Tuning a nanobody against Shewanella SirA

The target is the response regulator SirA from Shewanella, possibly a single domain of it.

Target sequence: MTFIDLTAYRCPLALVKLKLALKGLDDMERAQISLADAGSRRDVPRFLTKAQYQIQELRNDEQMLVLAVVKTANA

Starting nanobody: QVQLVESGGGLVQAGGSLRLSCAASGFISDFLLPAWFRRAPGKEREFVAAINSVRGTTYYTDSVKGRFTISRDHAKNTVSLQMNSLRPEDTAVYYCARSPHGVVVDSEEDYDYWGQGTRVTVSA

This is the structural model for those sequences.
């Protein structure tokens, strides 16, 4: 399990850092992504869906969005 | 420059507890990712736990989840690791670390500041 904490960043920098972190994942590896900025909380899930990651929402409240993701062969 | 000093290591019997502490000094930005790593004899250094300084979110490697608790005292700029139900496999040198800019919480390459380590030995 890789932990990716993006709560200090907003888009577009948050997405740049996310993409770099995700390049380190092998196929079927799991990551947990933490987000706080409203823009990142909107844009990161959309990016992950378009990039064909499997996504599960672990936390979604006023303070944070936390996603569990799996890198598939198509991602 | 940030200086990190670990304390609280020692010898303990299996099933026992220890509390490690990490004091930080020097100029520190508001964004830091305090963490603990450990190196067992003959092994590479591995991630143990981290806490987000701003949000309070905690991260644990699976083998310590439920047994170890990381916490931070903002006023004293210290980070602690409460280690309960210790096992011989927890025997290692424990290092505290800080990452002012890191994103991958469990990657030691994201950490810029390291202590010298404190030894923990868990006897059977």
């Amino acid at each position: 399990m890789t932990f990716i904490d993006l709560t200090a960043y907003r888009c577009p920098l948050a997405l740049v850092k996310l993409k770099l972190a995700l390049k380190g994942l092998d196929d079927m590896e799991r990551a947990q992504i933490s987000l706080a900025d409203a823009g990142s909380r909107r844009d990161v899930p959309r990016f992950l869906t378009k990039a064909q990651y499997q996504i599960q929402e672990l936390r979604n409240d006023e303070q944070m969005l936390v996603l569990a993701v799996v890198k598939t062969a198509n991602a | 420059q940030v200086q990190l000093v670990e304390s609280g290591g020692g010898l303990v019997q299996a099933g026992g507890s220890l509390r490690l502490s990490c004091a930080a000094s020097g100029f520190i930005s508001d964004f830091l990712l305090p963490a603990w790593f450990r190196r067992a004899p003959g092994k590479e250094r591995e991630f143990v736990a981290a806490i987000n300084s701003v949000r309070g979110t905690t991260y644990y490697t699976d083998s310590v989840k439920g047994r170890f608790t990381i916490s931070r005292d903002h006023a004293k700029n210290t980070v602690s690791l409460q280690m309960n139900s210790l096992r011989p496999e927890d025997t290692a040198v424990y290092y505290c670390a800080r990452s002012p800019h890191g994103v991958v919480v469990d990657s030691e390459e994201d950490y810029d500041y390291w202590g010298q380590g404190t030894r923990v030995t868990v006897s059977a």

Every structure here, and every verdict on whether a change helps or harms binding, is computed rather than measured. Residues are numbered sequentially along each chain, without an antibody numbering scheme.

The starting nanobody lays its third binding loop, CDR3, along the target's first strand. Binder Val103 and Val105 form backbone-to-backbone hydrogen bonds with target Asp5 and Phe3, respectively, while binder Val104 rests on Ala21 in a target helix. From CDR2, Asn52 and Tyr59 both hydrogen-bond to target Asp5, and framework Phe47 lies against target Phe3. Each trial changes binder residues in the current lead, the best design so far.

1. Leu32→His with Asp106→Gln gives a better predicted binder. In CDR1, His32 meets target Ala8, where leucine had no steady contact. In CDR3, Gln106 keeps aspartate's hydrogen bond to the backbone of target Phe3 and adds one to that of Met1. An amide can both donate and accept hydrogen bonds, which may suit this backbone, but either change could be responsible. Although binder Phe47 loses its contact, this variant becomes the current lead.

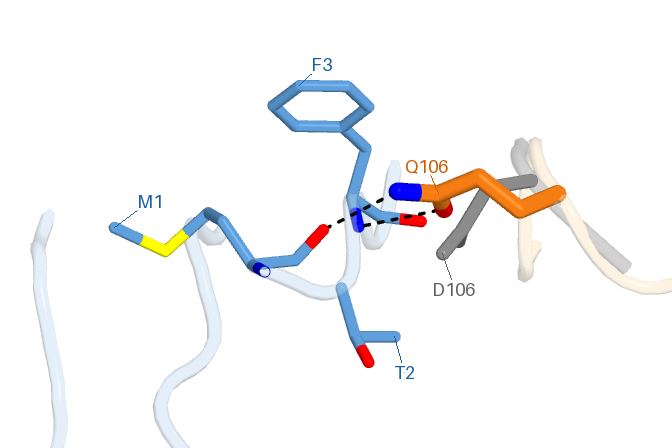
Asp106→Gln beside target Met1, Thr2 and Phe3, with the old side chain gray, the new one orange and target residues blue. In every panel, a dashed line is a polar contact in that particular model; the text goes by what most predictions agree on, which may be fewer bonds.

2. With Gln106→Asn and Asp110→Glu, the modelled interface improves. The shorter amide keeps both bonds to the target backbone, and CDR3 position 110 has no steady contact before or after. Binder Phe47 returns to target Phe3 and binder Arg55 meets target Thr7, so the nanobody may be seated better. Both changes are carried forward.

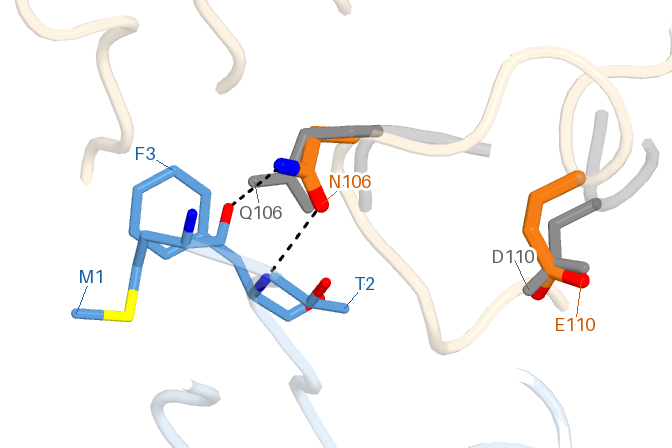
Gln106→Asn and Asp110→Glu, with target Met1, Thr2 and Phe3.

3. Val104→Pro and Val105→Thr bring a large predicted loss. The valines lay against target Ala21 and Phe3, but the variant cannot be placed reliably. Proline may distort the paired backbone, and threonine puts a hydroxyl where a nonpolar side chain met an aromatic ring.

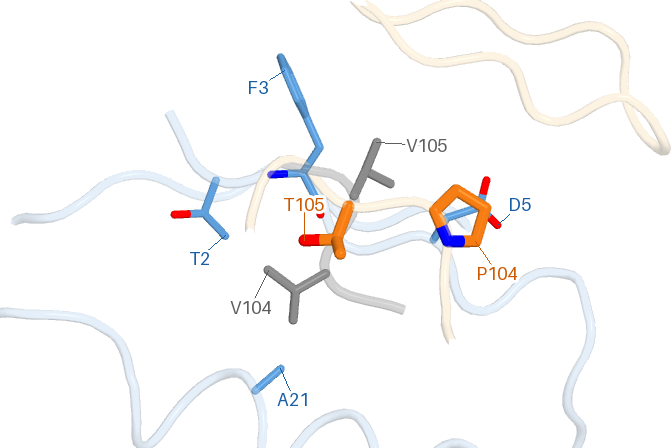
Val104→Pro and Val105→Thr laid onto the earlier design's pose, with target Thr2, Phe3, Asp5 and Ala21.

4. The pair Val103→Thr and Asn106→Thr is far inferior by the score. Thr103 retains the backbone bond to target Asp5 and contact with Leu6, but loses Tyr9 and Lys17. Thr106 gives up the bond to target Met1. Threonine resembles valine in shape, so any cost at 103 plausibly comes from polarity.

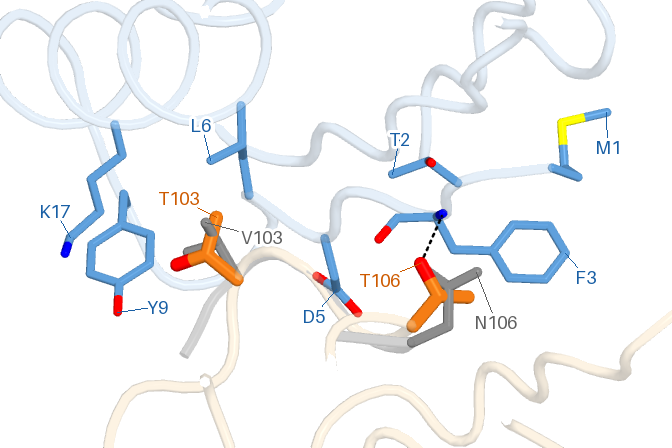
Val103→Thr and Asn106→Thr, with target residues including Met1, Phe3, Asp5, Leu6, Tyr9 and Lys17.

5. After Asn52→Phe and Tyr59→Arg, the design is a much poorer predicted binder. No dependable pose emerges. Phenylalanine cannot reproduce asparagine's hydrogen bonds to target Asp5 and Thr7, and arginine lacks the ring that lay on target Phe3, so either could be at fault.

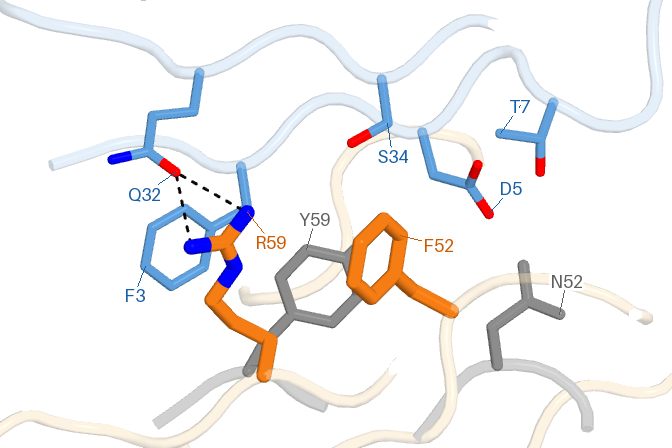
Tyr59→Arg and Asn52→Phe, with target Phe3, Asp5, Thr7, Gln32 and Ser34.

6. For Val104→Ile with Asn106→Ser, the predicted effect is strongly negative. Isoleucine still touches target Ala21. Serine keeps the bond to the backbone of target Phe3 but loses the Met1 bond and the packing against Thr2 and Phe3. This suggests serine is too small, although extra bulk at 104 may also matter.

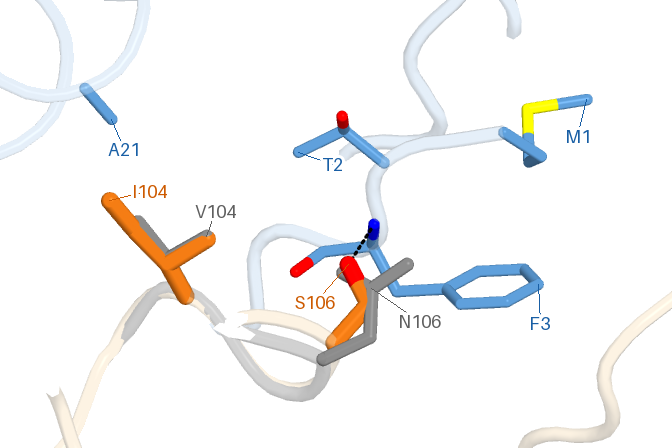
Asn106→Ser and Val104→Ile, with target Met1, Thr2, Phe3 and Ala21.

7. Thr57→Phe and Tyr59→Lys, both in CDR2, produce a predicted loss. Threonine only grazed target Met64, whereas phenylalanine lies against Thr7, Gln63 and Met64. Lys59 stays on target Phe3 but trades its Asp5 contacts for a hydrogen bond to Gln32. The added packing may fail to repay the loss of tyrosine.

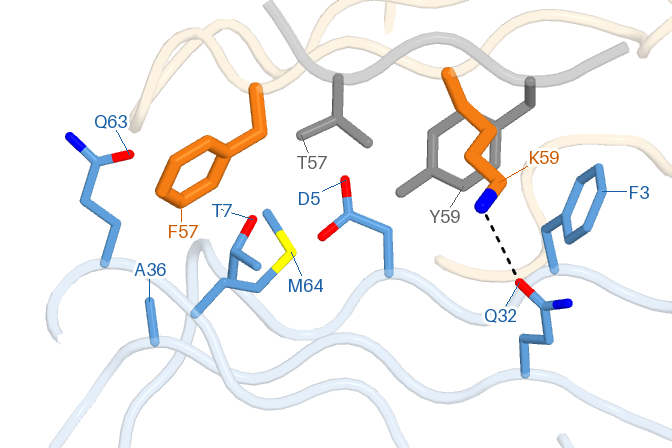
Tyr59→Lys and Thr57→Phe, with target residues including Phe3, Asp5, Thr7, Gln32, Gln63 and Met64.

8. The modelled interface deteriorates with Asn106→Thr and Glu110→Asp. Position 110 still has no steady contact, and Thr106 again lacks the bond to target Met1, the likelier cause. The steeper drop in trial 4 hints that Thr103 carried its own cost.

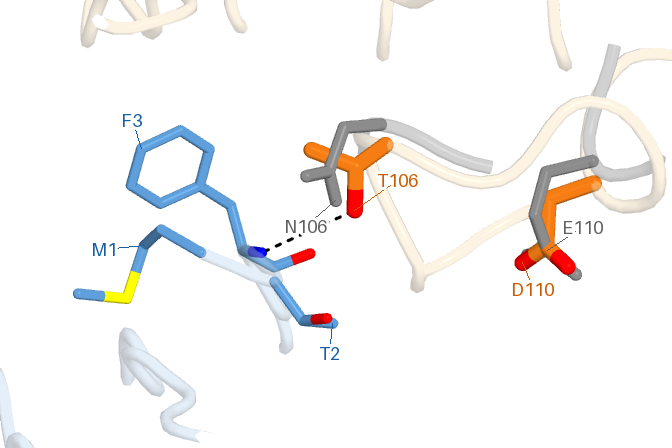
Asn106→Thr and Glu110→Asp, with target Met1, Thr2 and Phe3.

9. Arg55→Gly plus Val103→Ala makes a poorer predicted binder. In CDR2, arginine's packing against target Thr7 and Ala36 gives way to glancing contacts elsewhere. Ala103 keeps the backbone bond and touches target Lys17, but no longer reaches Leu6 or Tyr9. Both truncations probably remove useful packing.

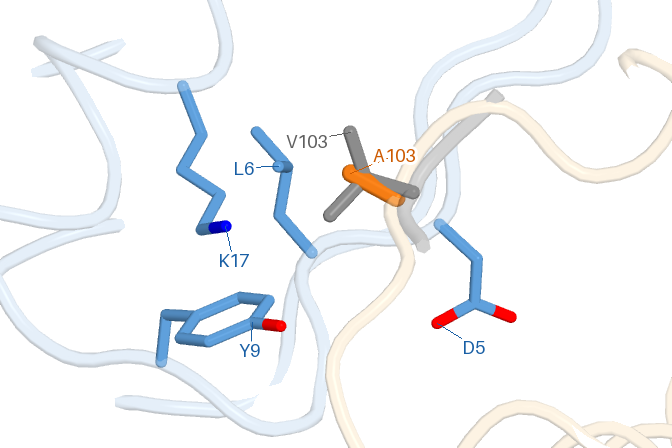
Val103→Ala, with target Asp5, Leu6, Tyr9 and Lys17.

10. Asn52→Ser and Thr57→Ser leave predicted binding essentially unchanged. Ser52 only brushes target Asp5 and Thr7, losing asparagine's hydrogen bonds, while Ser57 settles against target Met64. New bonds from binder Arg55 and His101 to target Gln63 and Lys17, respectively, may compensate. The current lead stays.

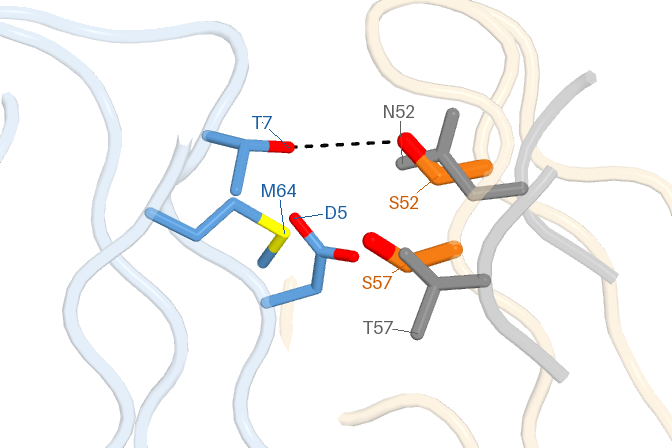
Asn52→Ser and Thr57→Ser, with target Asp5, Thr7 and Met64.

11. Combining Asn52→His with Val105→Lys causes a large predicted loss. The pose is too uncertain to read contacts from. A long, charged lysine seems ill suited to valine's place on target Phe3, and histidine may not fit where asparagine bonded to target Asp5 and Thr7.

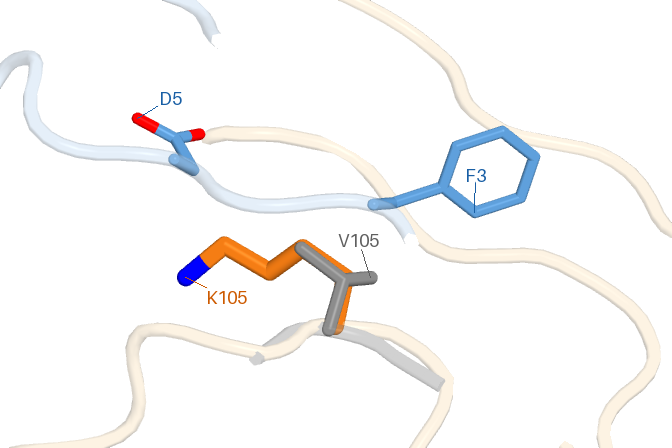
Val105→Lys, with target Phe3 and Asp5.

12. Tyr59→Trp with Val103→Leu is inferior by the score. Tryptophan covers target Phe3 and Asp5 but loses tyrosine's hydrogen bond to Asp5. Leu103 keeps the backbone pairing yet exchanges target Tyr9 for Ala21. Preserving aromatic or aliphatic character is apparently not enough for this pair.

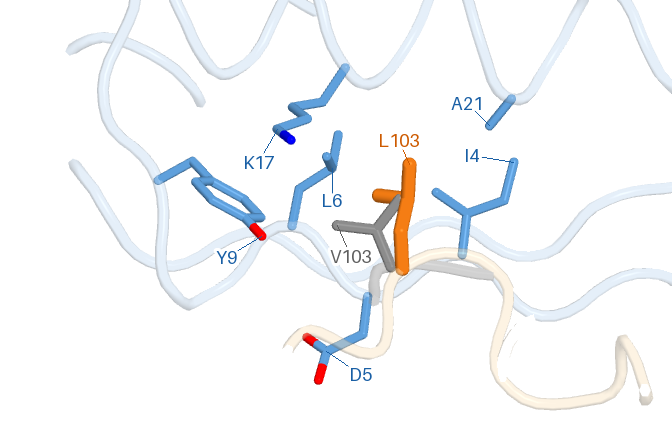
Val103→Leu, with target Ile4, Asp5, Leu6, Tyr9, Lys17 and Ala21.

13. Arg55→Ser and Val104→Gln have a negative predicted effect. Serine loses target Ala36 and scarcely reaches Thr7. Gln104 still meets target Ala21, though a polar amide is probably a worse partner than valine for that methyl group.

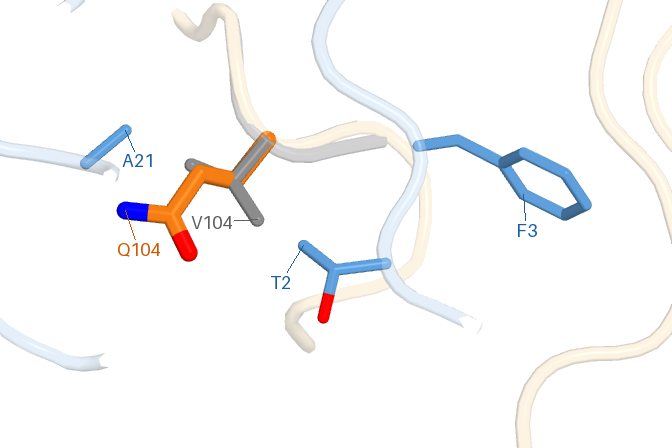
Val104→Gln, with target Thr2, Phe3 and Ala21.

14. With Val103→Leu and Asn106→Val, the modelled interface deteriorates sharply. The variant has no trustworthy placement. Leu103 still allowed a pose in trial 12, so suspicion falls on Val106, whose side chain cannot hydrogen-bond to target Met1 or Phe3, or on the combination.

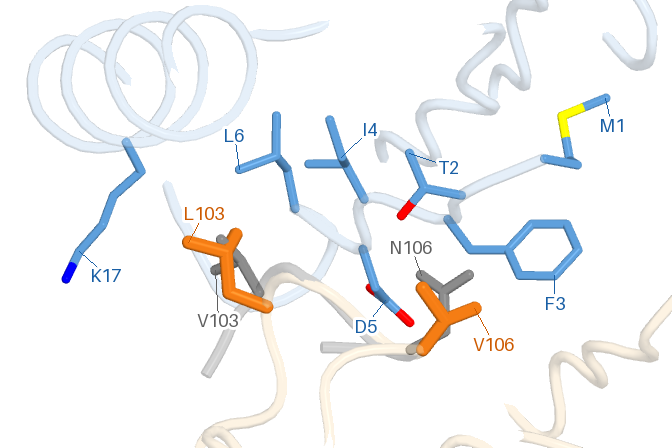
Val103→Leu and Asn106→Val, with target Met1 through Leu6 and Lys17.

15. Ile28→Thr and Pro34→Asp yield a predicted gain. Neither CDR1 position touches the target steadily, before or after, and the only added contact is binder Val103 against target Asp5. The contacts do little to explain the result, though an indirect effect on loop shape is possible. This becomes the current lead.

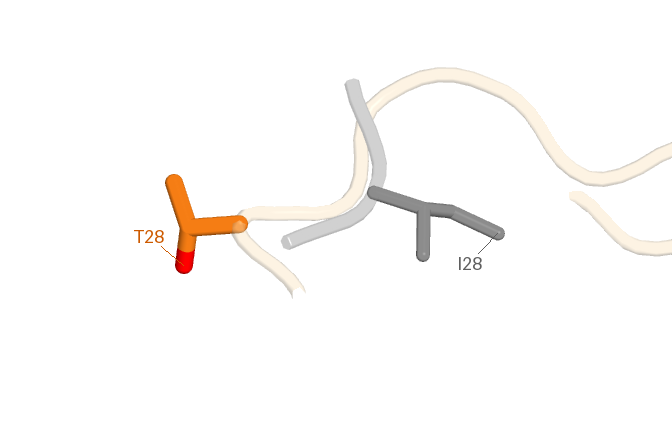
Ile28→Thr, with the old binder laid onto the new pose and no target residue near enough to draw.

16. Leu33→Arg with Asn106→Met gives a much poorer predicted binder. In CDR1, Arg33 forms a salt bridge with target Asp5, where leucine had no steady contact. Met106 lies against target Thr2 and Phe3 but loses both bonds to the target backbone. That loss may outweigh the salt bridge, or arginine may itself be unhelpful.

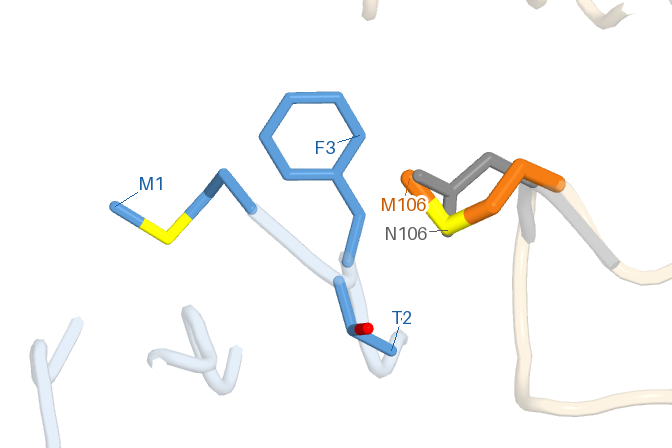
Asn106→Met, with target Met1, Thr2 and Phe3.

17. Tyr59→Glu and Val104→Leu prove far inferior by the score. Leucine adds target Ile4 to the Ala21 contact. Glu59 stays on target Phe3 but bonds to Gln32 instead of Asp5 and Ser34. Placing a negative charge near target Asp5 may add to the cost.

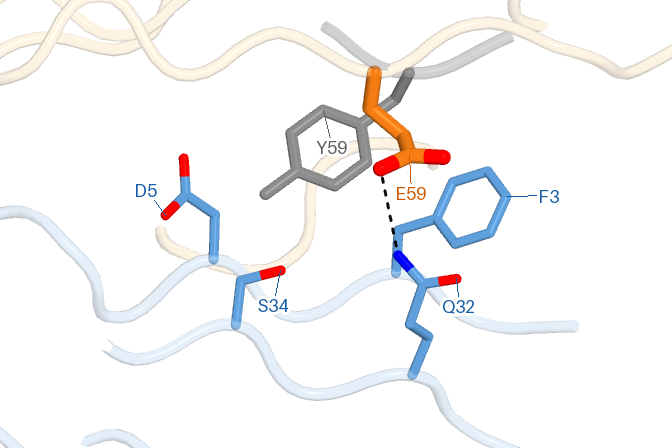
Tyr59→Glu, with target Phe3, Asp5, Gln32 and Ser34.

18. Leu33→Asp and Val105→Thr lead to a large predicted loss, with no reliable pose. Leu33 had no steady contact, but arginine there reached target Asp5, so aspartate might be repelled. Thr105, also present in trial 3, may weaken the nonpolar contact with target Phe3.

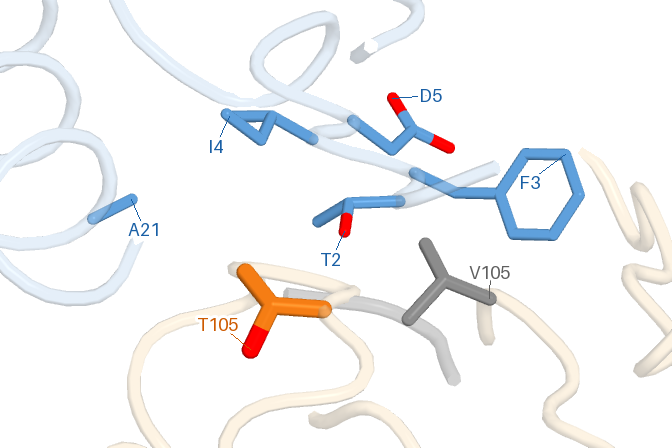
Val105→Thr, with target Thr2, Phe3, Ile4, Asp5 and Ala21.

The best design overall comes from trial 15. It differs from the start by Ile28→Thr, Leu32→His, Pro34→Asp, Asp106→Asn and Asp110→Glu, and is a far better predicted binder, with a confidently modelled interface.

Final nanobody: QVQLVESGGGLVQAGGSLRLSCAASGFTSDFHLDAWFRRAPGKEREFVAAINSVRGTTYYTDSVKGRFTISRDHAKNTVSLQMNSLRPEDTAVYYCARSPHGVVVNSEEEYDYWGQGTRVTVSA

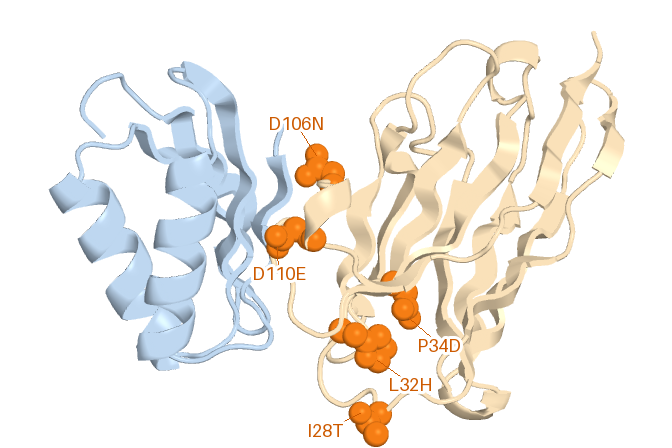
The final complex, with the target pale blue, the binder pale orange and side chains that differ from the start as orange spheres.

Against this target, the predictions favor a CDR3 that pairs with the first strand and carries compact, nonpolar side chains: valine at binder positions 103, 104 and 105. At 106 they favor an amide, asparagine in the best design, bonding to the backbone of both target Met1 and Phe3. In CDR2 they favor Tyr59, which combines packing on target Phe3 with hydrogen bonds to Asp5 and Ser34, and Arg55, which reaches target Thr7 and Ala36. Binder Phe47 and the His101 backbone complete the interface, while positions 52 and 57 tolerate a pair of serines.

The predictions disfavor polar or resized side chains at binder positions 103 to 105, loss of the amide at 106, shortening at 55, and charge at 59. Because the changes came in pairs, each preference is an inference. Added packing or a new salt bridge does not rescue the variants here that give up the hydrogen bonds made by binder Tyr59 or Asn106.